The target is a TPR repeat protein from Moritella: MQTWKVLMENGNSCFDSKSWQDAEFCYQNAVEQIKQQWDNEPENEELLMAWISAQHNLAAVYEEQGQHYTALRYLTMPHQWMMSLLRGEFVSDSFKALATQGVKVTLMPLLDFSRRHPICESCFDALQVSPEWLADPHPTMH

The starting binder is a nanobody, numbered sequentially along its chain: EVQLVESGGGVVQPGRSLRLSCAASGFTFSSYYMHWVRQAPGKGLEWIGYIGTSGSTGYNPSLKSLVTISRDDSTNTLYLQMNSLRAEDTAIYYCAKPSFPGFPAYSIDDLYYWGKGTLVTVSS

Backbone model:
Amino acid sequence: MQTWKVLMENGNSCFDSKSWQDAEFCYQNAVEQIKQQWDNEPENEELLMAWISAQHNLAAVYEEQGQHYTALRYLTMPHQWMMSLLRGEFVSDSFKALATQGVKVTLMPLLDFSRRHPICESCFDALQVSPEWLADPHPTMH
Amino acid sequence: EVQLVESGGGVVQPGRSLRLSCAASGFTFSSYYMHWVRQAPGKGLEWIGYIGTSGSTGYNPSLKSLVTISRDDSTNTLYLQMNSLRAEDTAIYYCAKPSFPGFPAYSIDDLYYWGKGTLVTVSS
């Protein structure tokens, strides 16, 4: 049962229908399934790219709903994680070799987003240097 | 607040084994990869390895035959088992946590939270 692929496809269908809550639900559940498989396959390229795609799809869901800071968090986290991989000291050379492409794939959506939405420089800088934002891009609102 | 407290260090004879513990609090321990790092006197930081959320491990190739990392999520405790200790294993041993849940840090610079360390001295 390869449920993360089905969840991504269902999320895409919901997104195309502008059913934002349903799309978010599908993509978030896909992320959880990917994480579960990742622990058993920690250098799996397909899972890495699937995770990046899910984050970018979530960013699109939030952008379509006008939640621009939330969308930015979902774009920033994959890029910063790929920058970590680029610096990699604890990872195989073959997995580290993905870092150059991963940085490119994650940077371009950030630049495109910045062109569409003027974001204050200090807010953007805070997202870049504040690990707390990266650790939970979907914060609990109480 | 994230807290990591290492214990189990001390003086040990060459060839012996030692198990270090790291007590974690202030975060959902079971959701994070956890790392061990050491620093020998006068030397830089040396990454030992990590353990994932389902128990999978990755090790520094130079230390792989000497160490075993384990975790007990019911007690929020990380362990480092070291075997056949040598004088060059004398170091301060740290546990460390990345800022990201669900993935390892790939660089020491991404291990944001550190314990105070526990000293292991291997002396004949």

All structures and substitution effects described here come from computational prediction rather than measurement.

## Step 1: G52K and Y106S

Predicted binding with G52K and Y106S worsens sharply. In the starting binder, Gly52 in CDR2 only grazes target Asp39. Tyr106 in CDR3 lies against target Trp81, Ser84, Leu85, Val91 and Phe95, while its backbone hydrogen-bonds to those of Glu89 and Phe90.

The variant cannot be placed reliably on the target. Serine may leave the largely hydrophobic patch uncovered, or lysine may crowd CDR2, but their effects cannot be separated. The starting design remains the parent sequence.

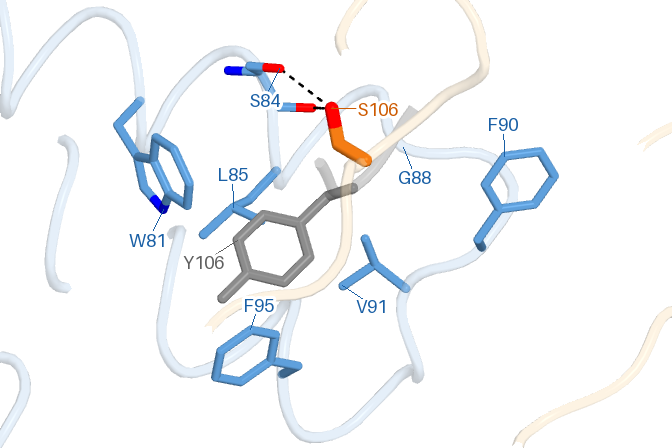
Y106S is shown with the old side chain in gray, the new one in orange, and target residues, including Trp81, Leu85 and Val91, in blue. Here and below, any dashes link polar atoms that lie close in one sampled model; some don't hold up in repeat predictions, and the text doesn't count them.

## Step 2: S54D

With S54D, the binder is expected to hold the target less firmly. Ser54 in CDR2 rests against target Asp39 and hydrogen-bonds to it through both backbone and side chain. The variant's position is uncertain, but a carboxylate here would plausibly be repelled by that of Asp39. Serine stays.

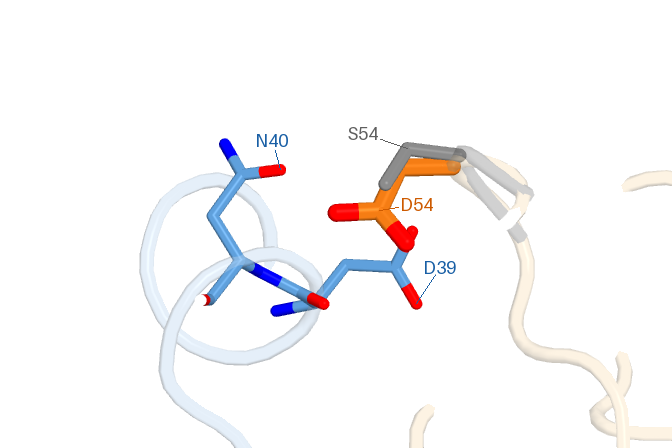
S54D is overlaid on the parent's pose, beside target Asp39 and Asn40.

## Step 3: T53Q and Y106I

Per the model, T53Q with Y106I probably lowers affinity greatly. In the parent, the backbone of CDR2 Thr53 hydrogen-bonds to target Asp39. The variant has no dependable pose to inspect. Branched isoleucine may be a poor replacement for the flat ring of binder Tyr106, though the longer glutamine could also contribute. Neither is kept.

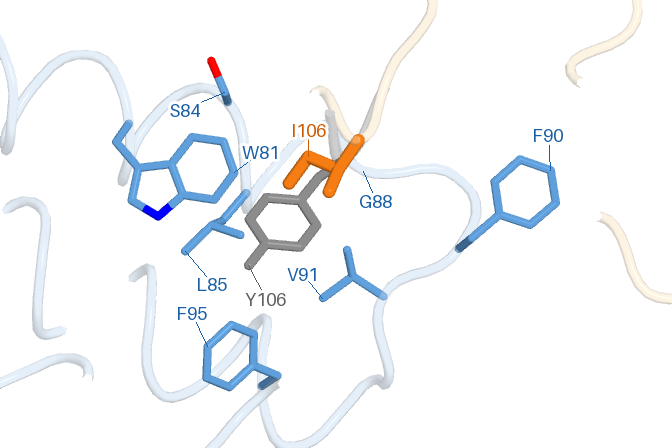
Y106I is shown among target Trp81, Ser84, Leu85, Val91 and Phe95.

## Step 4: S54R and Y106I

There is reason to expect that S54R with Y106I makes binding much weaker. The pair removes the binder's hydroxyl beside target Asp39 and its ring beside target Trp81, and again no clear binding geometry emerges. Suspicion falls on the recurring loss of binder Tyr106, although it has so far always accompanied another substitution. The parent sequence is unchanged.

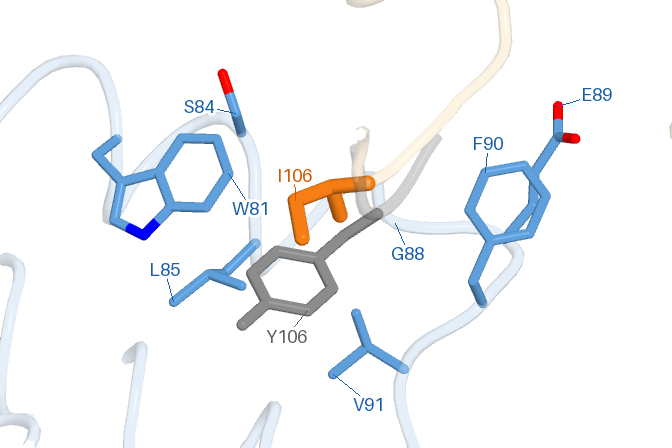
Y106I is shown with target Trp81, Leu85, Glu89, Phe90 and Val91.

## Step 5: G58R and F103L

The variant assessed here carries G58R and F103L, and its computed binding is stronger than the parent's. Gly58 in CDR2 has no lasting target contact, whereas arginine reaches target Glu43 to form a salt bridge.

In CDR3, Phe103 touches target Lys35, Trp38, Trp51 and Trp81, and the smaller leucine retains Trp51 and Trp81. Nearby, binder Phe100 gains contact with target Gln80, and the backbone of binder Pro104 hydrogen-bonds to target Trp81. Either the charge pair or a better-seated loop could account for the gain. Both substitutions enter the parent sequence.

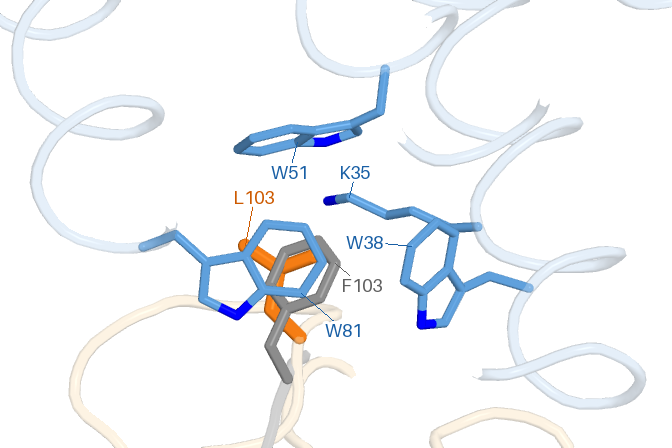
F103L is shown beside target Lys35, Trp38, Trp51 and Trp81.

## Step 6: P98G

P98G likely makes the nanobody a tighter binder than its parent, according to the prediction. Neither proline nor glycine at this CDR3 position touches the target consistently. Elsewhere, binder Phe100 gains target Ser84, while binder Tyr106 loses target Phe95.

These shifts do not clearly explain the improvement. Proline restricts the backbone and glycine frees it, so the loop may settle more comfortably. P98G is carried forward.

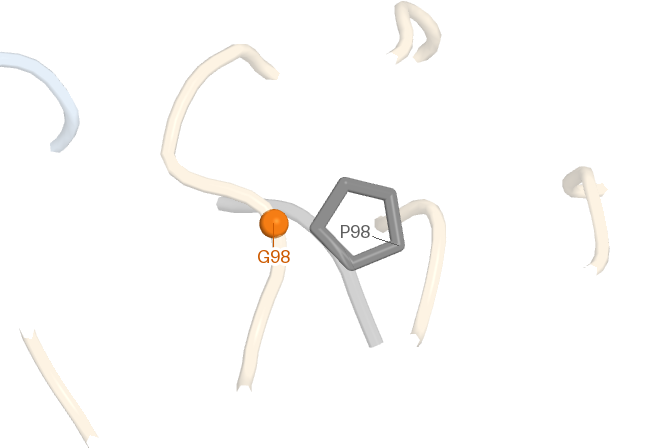
P98G is shown with no target residue near enough to be drawn.

## Step 7: F100L and I108E

Modelled binding with F100L and I108E deteriorates greatly. In the parent's CDR3, Phe100 spans target Met77, Gln80, Trp81, Ser84 and Pro131, while leucine meets only Trp81 and Ala135. Binder Ile108 leans on target Phe90. Glutamate gives up that hydrophobic contact and, despite a backbone hydrogen bond to target Glu89, brings a like charge close to it.

Hydrogen bonds from binder Arg58 to target Phe90 and from binder Tyr106 to target Ser84 also disappear, though some packing is gained elsewhere. Both substitutions could be costly, and both are dropped.

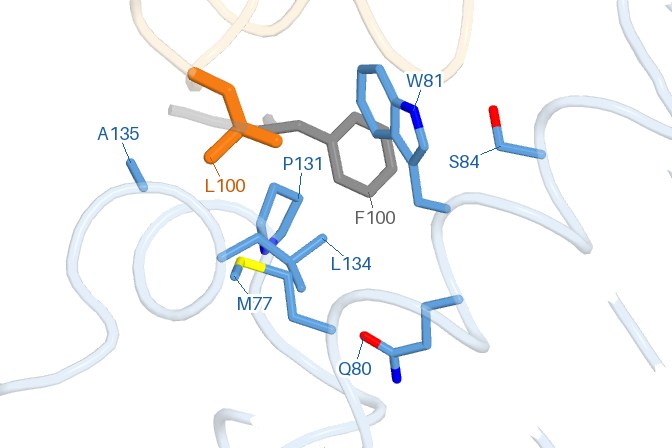
F100L is shown with target Met77, Gln80, Trp81, Ser84, Pro131 and Ala135.

## Step 8: H35L and Y106T

With H35L and Y106T, the binder is predicted to grip the target far less firmly. His35 in CDR1 only brushes target Phe90, and leucine makes fuller contact. Binder Thr106 keeps the tyrosine's packing partners and backbone pairing, and its hydroxyl hydrogen-bonds to target Ser84. Binder Ile108 gains contact with target Glu89, while binder Phe100 loses target Ser84.

The contacts alone do not explain so large a drop. Threonine may bury less surface against the same neighbours, or His35 may support the binder's loops. The pair is discarded.

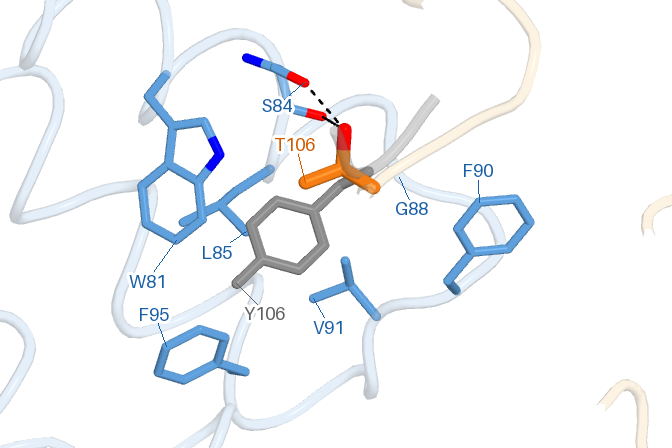
Y106T is shown among target Trp81, Ser84, Leu85, Phe90 and Val91.

## Step 9: R58N

Per the model, R58N probably leaves affinity about the same. Asparagine loses the salt bridge to target Glu43 but preserves the hydrogen bond to the backbone of target Phe90. The salt bridge therefore appears dispensable, perhaps because water competes well for both charges. The parent sequence keeps Arg58.

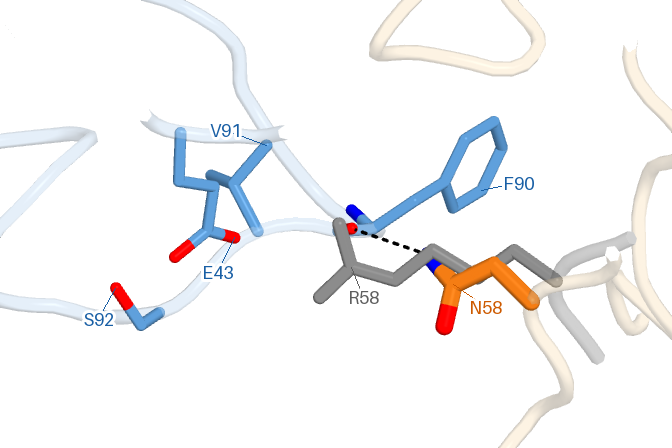
R58N is shown near target Glu43, Phe90, Val91 and Ser92.

## Step 10: L103F

There is reason to expect that L103F, which restores the original residue, weakens binding. In the current parent, Leu103 sits against target Trp38, Trp51 and Trp81. Phenylalanine touches these and adds Lys35, yet binder Ser56 loses its packing with target Asp39 and its hydrogen bond to target Asn40.

The larger ring may shift the binder enough to loosen CDR2. This reversal suggests that leucine contributes to the gain in step 5, and it stays.

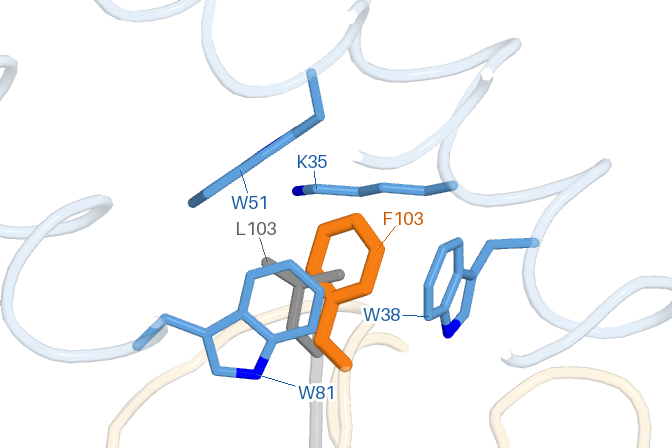
L103F is shown against target Lys35, Trp38, Trp51 and Trp81.

## Step 11: F100L

Here F100L is assessed alone, and its predicted binding is weaker than the parent's. Leucine keeps target Met77 and Trp81 and picks up Ala135, but loses Gln80, Ser84 and Pro131. The broad phenyl ring seems better able to bridge these helical surfaces, and it is retained. The loss is smaller than in step 7, which implies that I108E adds its own penalty there.

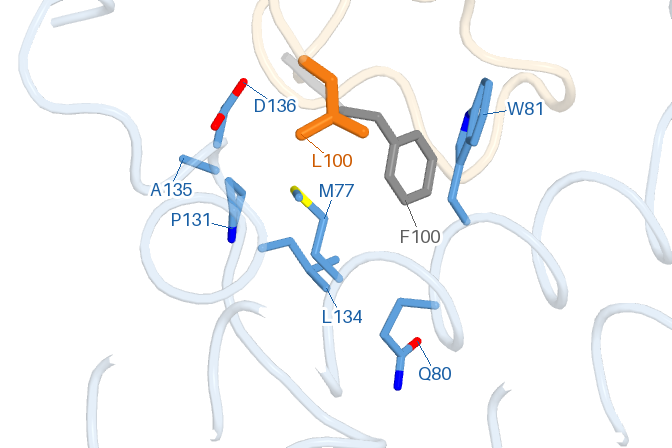
F100L is shown beside target Met77, Gln80, Trp81, Pro131 and Ala135.

## Step 12: Y106Q

Y106Q is predicted to make the nanobody a much looser binder than its parent. Glutamine preserves the backbone pairing with target Glu89 and Phe90 and still touches Trp81, Ser84 and Leu85. It loses target Val91 and the backbone hydrogen bond to Ser84, and binder Phe100 also loses touch with that serine.

This substitution isolates position 106. A flexible polar chain apparently cannot replace an aromatic ring on this patch, consistent with the earlier serine, isoleucine and threonine variants. Tyrosine remains.

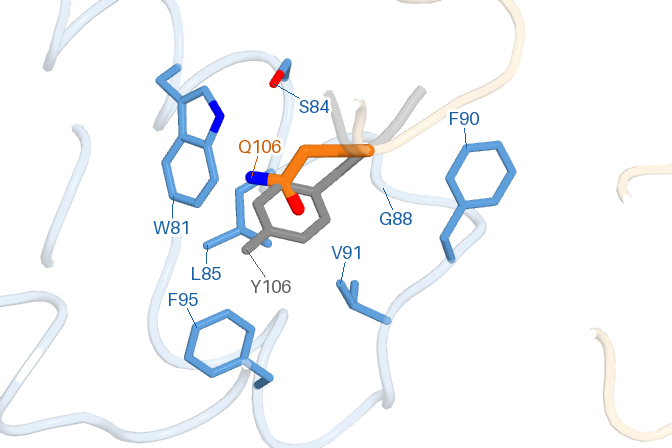
Y106Q is shown among target Trp81, Ser84, Leu85, Val91 and Phe95.

## Step 13: P101M

Computed binding with P101M falls steeply. Pro101 in CDR3 rests on target Ala135. Methionine loses this contact, and its backbone instead hydrogen-bonds to target Lys35. The change of partner suggests a rearranged loop, so the proline ring may hold the turn between binder Phe100 and Leu103 in shape. The parent sequence keeps proline.

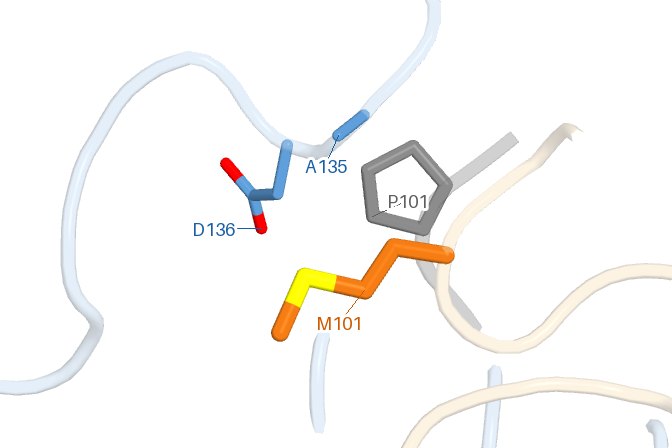
P101M is shown next to target Ala135 and Asp136.

## Step 14: S54R

With S54R alone, the binder is expected to hold the target about as firmly as before. Arginine keeps the packing and backbone hydrogen bond with target Asp39 and also reaches Gln36, but lacks serine's side-chain hydrogen bond. Binder Thr53 gains a hydrogen bond to target Asp39, while binder Ser56 loses its bond to target Asn40.

The hydroxyl at position 54 thus seems replaceable, which points to negative charge as the problem in step 2 and to Y106I in step 4. With no clear gain, S54R is not adopted.

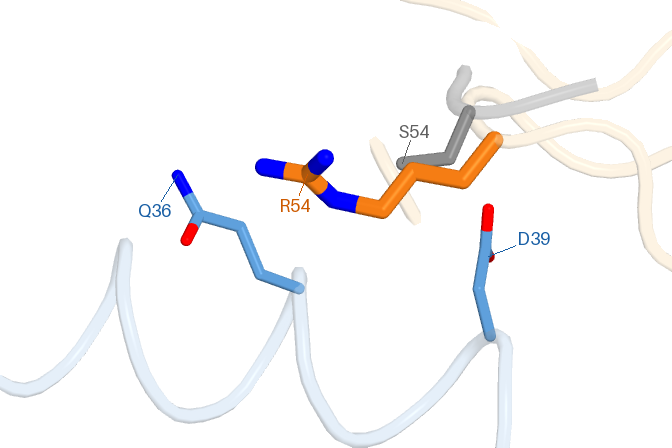
S54R is shown beside target Gln36 and Asp39.

## Step 15: L103I

Per the model, L103I probably lowers affinity by a wide margin. Isoleucine still meets target Trp38, Trp51 and Trp81, and adds Lys35. However, binder Phe100 loses target Gln80 and Ser84, and binder Pro104 loses its backbone hydrogen bond to target Trp81.

Isoleucine matches leucine in size but branches closer to the backbone, which may distort the loop. As with phenylalanine, extra local contact comes with losses elsewhere. Leucine is kept.

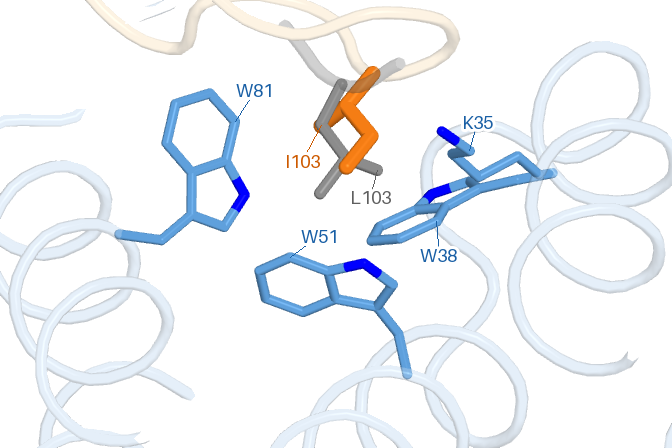
L103I is shown with target Lys35, Trp38, Trp51 and Trp81.

## What the predictions favor

The best design carries G58R, P98G and F103L. It is predicted to bind far better than the starting nanobody, with moderate confidence in the modelled interface.

Its sequence is: EVQLVESGGGVVQPGRSLRLSCAASGFTFSSYYMHWVRQAPGKGLEWIGYIGTSGSTRYNPSLKSLVTISRDDSTNTLYLQMNSLRAEDTAIYYCAKGSFPGLPAYSIDDLYYWGKGTLVTVSS

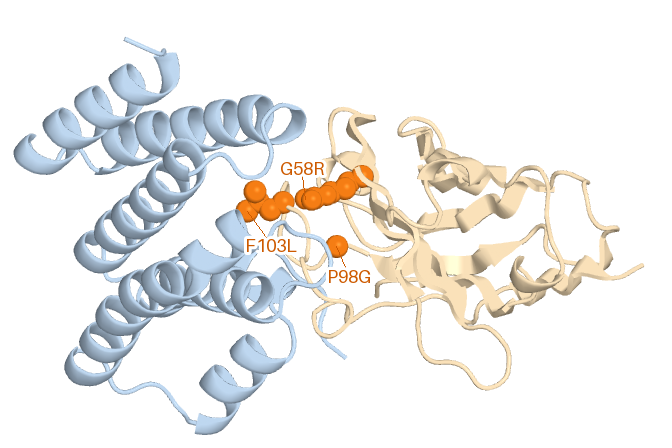
The final complex is shown with the target in pale blue, the binder in pale orange, and the side chains changed from the start as orange spheres.

The predictions favor a CDR3 that fits hydrophobic side chains around target Trp81: tyrosine at binder position 106, phenylalanine at 100 and leucine at 103. Glycine at 98 and proline at 101 appear to help shape this loop. Alongside, binder Ile108 and Trp47 cover target Phe90, and binder Asp110 pairs with target Arg87, although Trp47 and Asp110 are untested.

The polar contacts look more tolerant. Binder Tyr33, Ser54 and Ser56 hydrogen-bond to target Asp39, and position 54 also accepts arginine. Position 58 does about as well with asparagine as with arginine, both of which reach the backbone of target Phe90.

The predictions disfavor acidic residues at binder positions 54 and 108, near target Asp39 and Glu89. They also argue against removing the rings at 100 and 106, placing methionine at 101, or exchanging Leu103 for phenylalanine or isoleucine, even though both touch more of the target.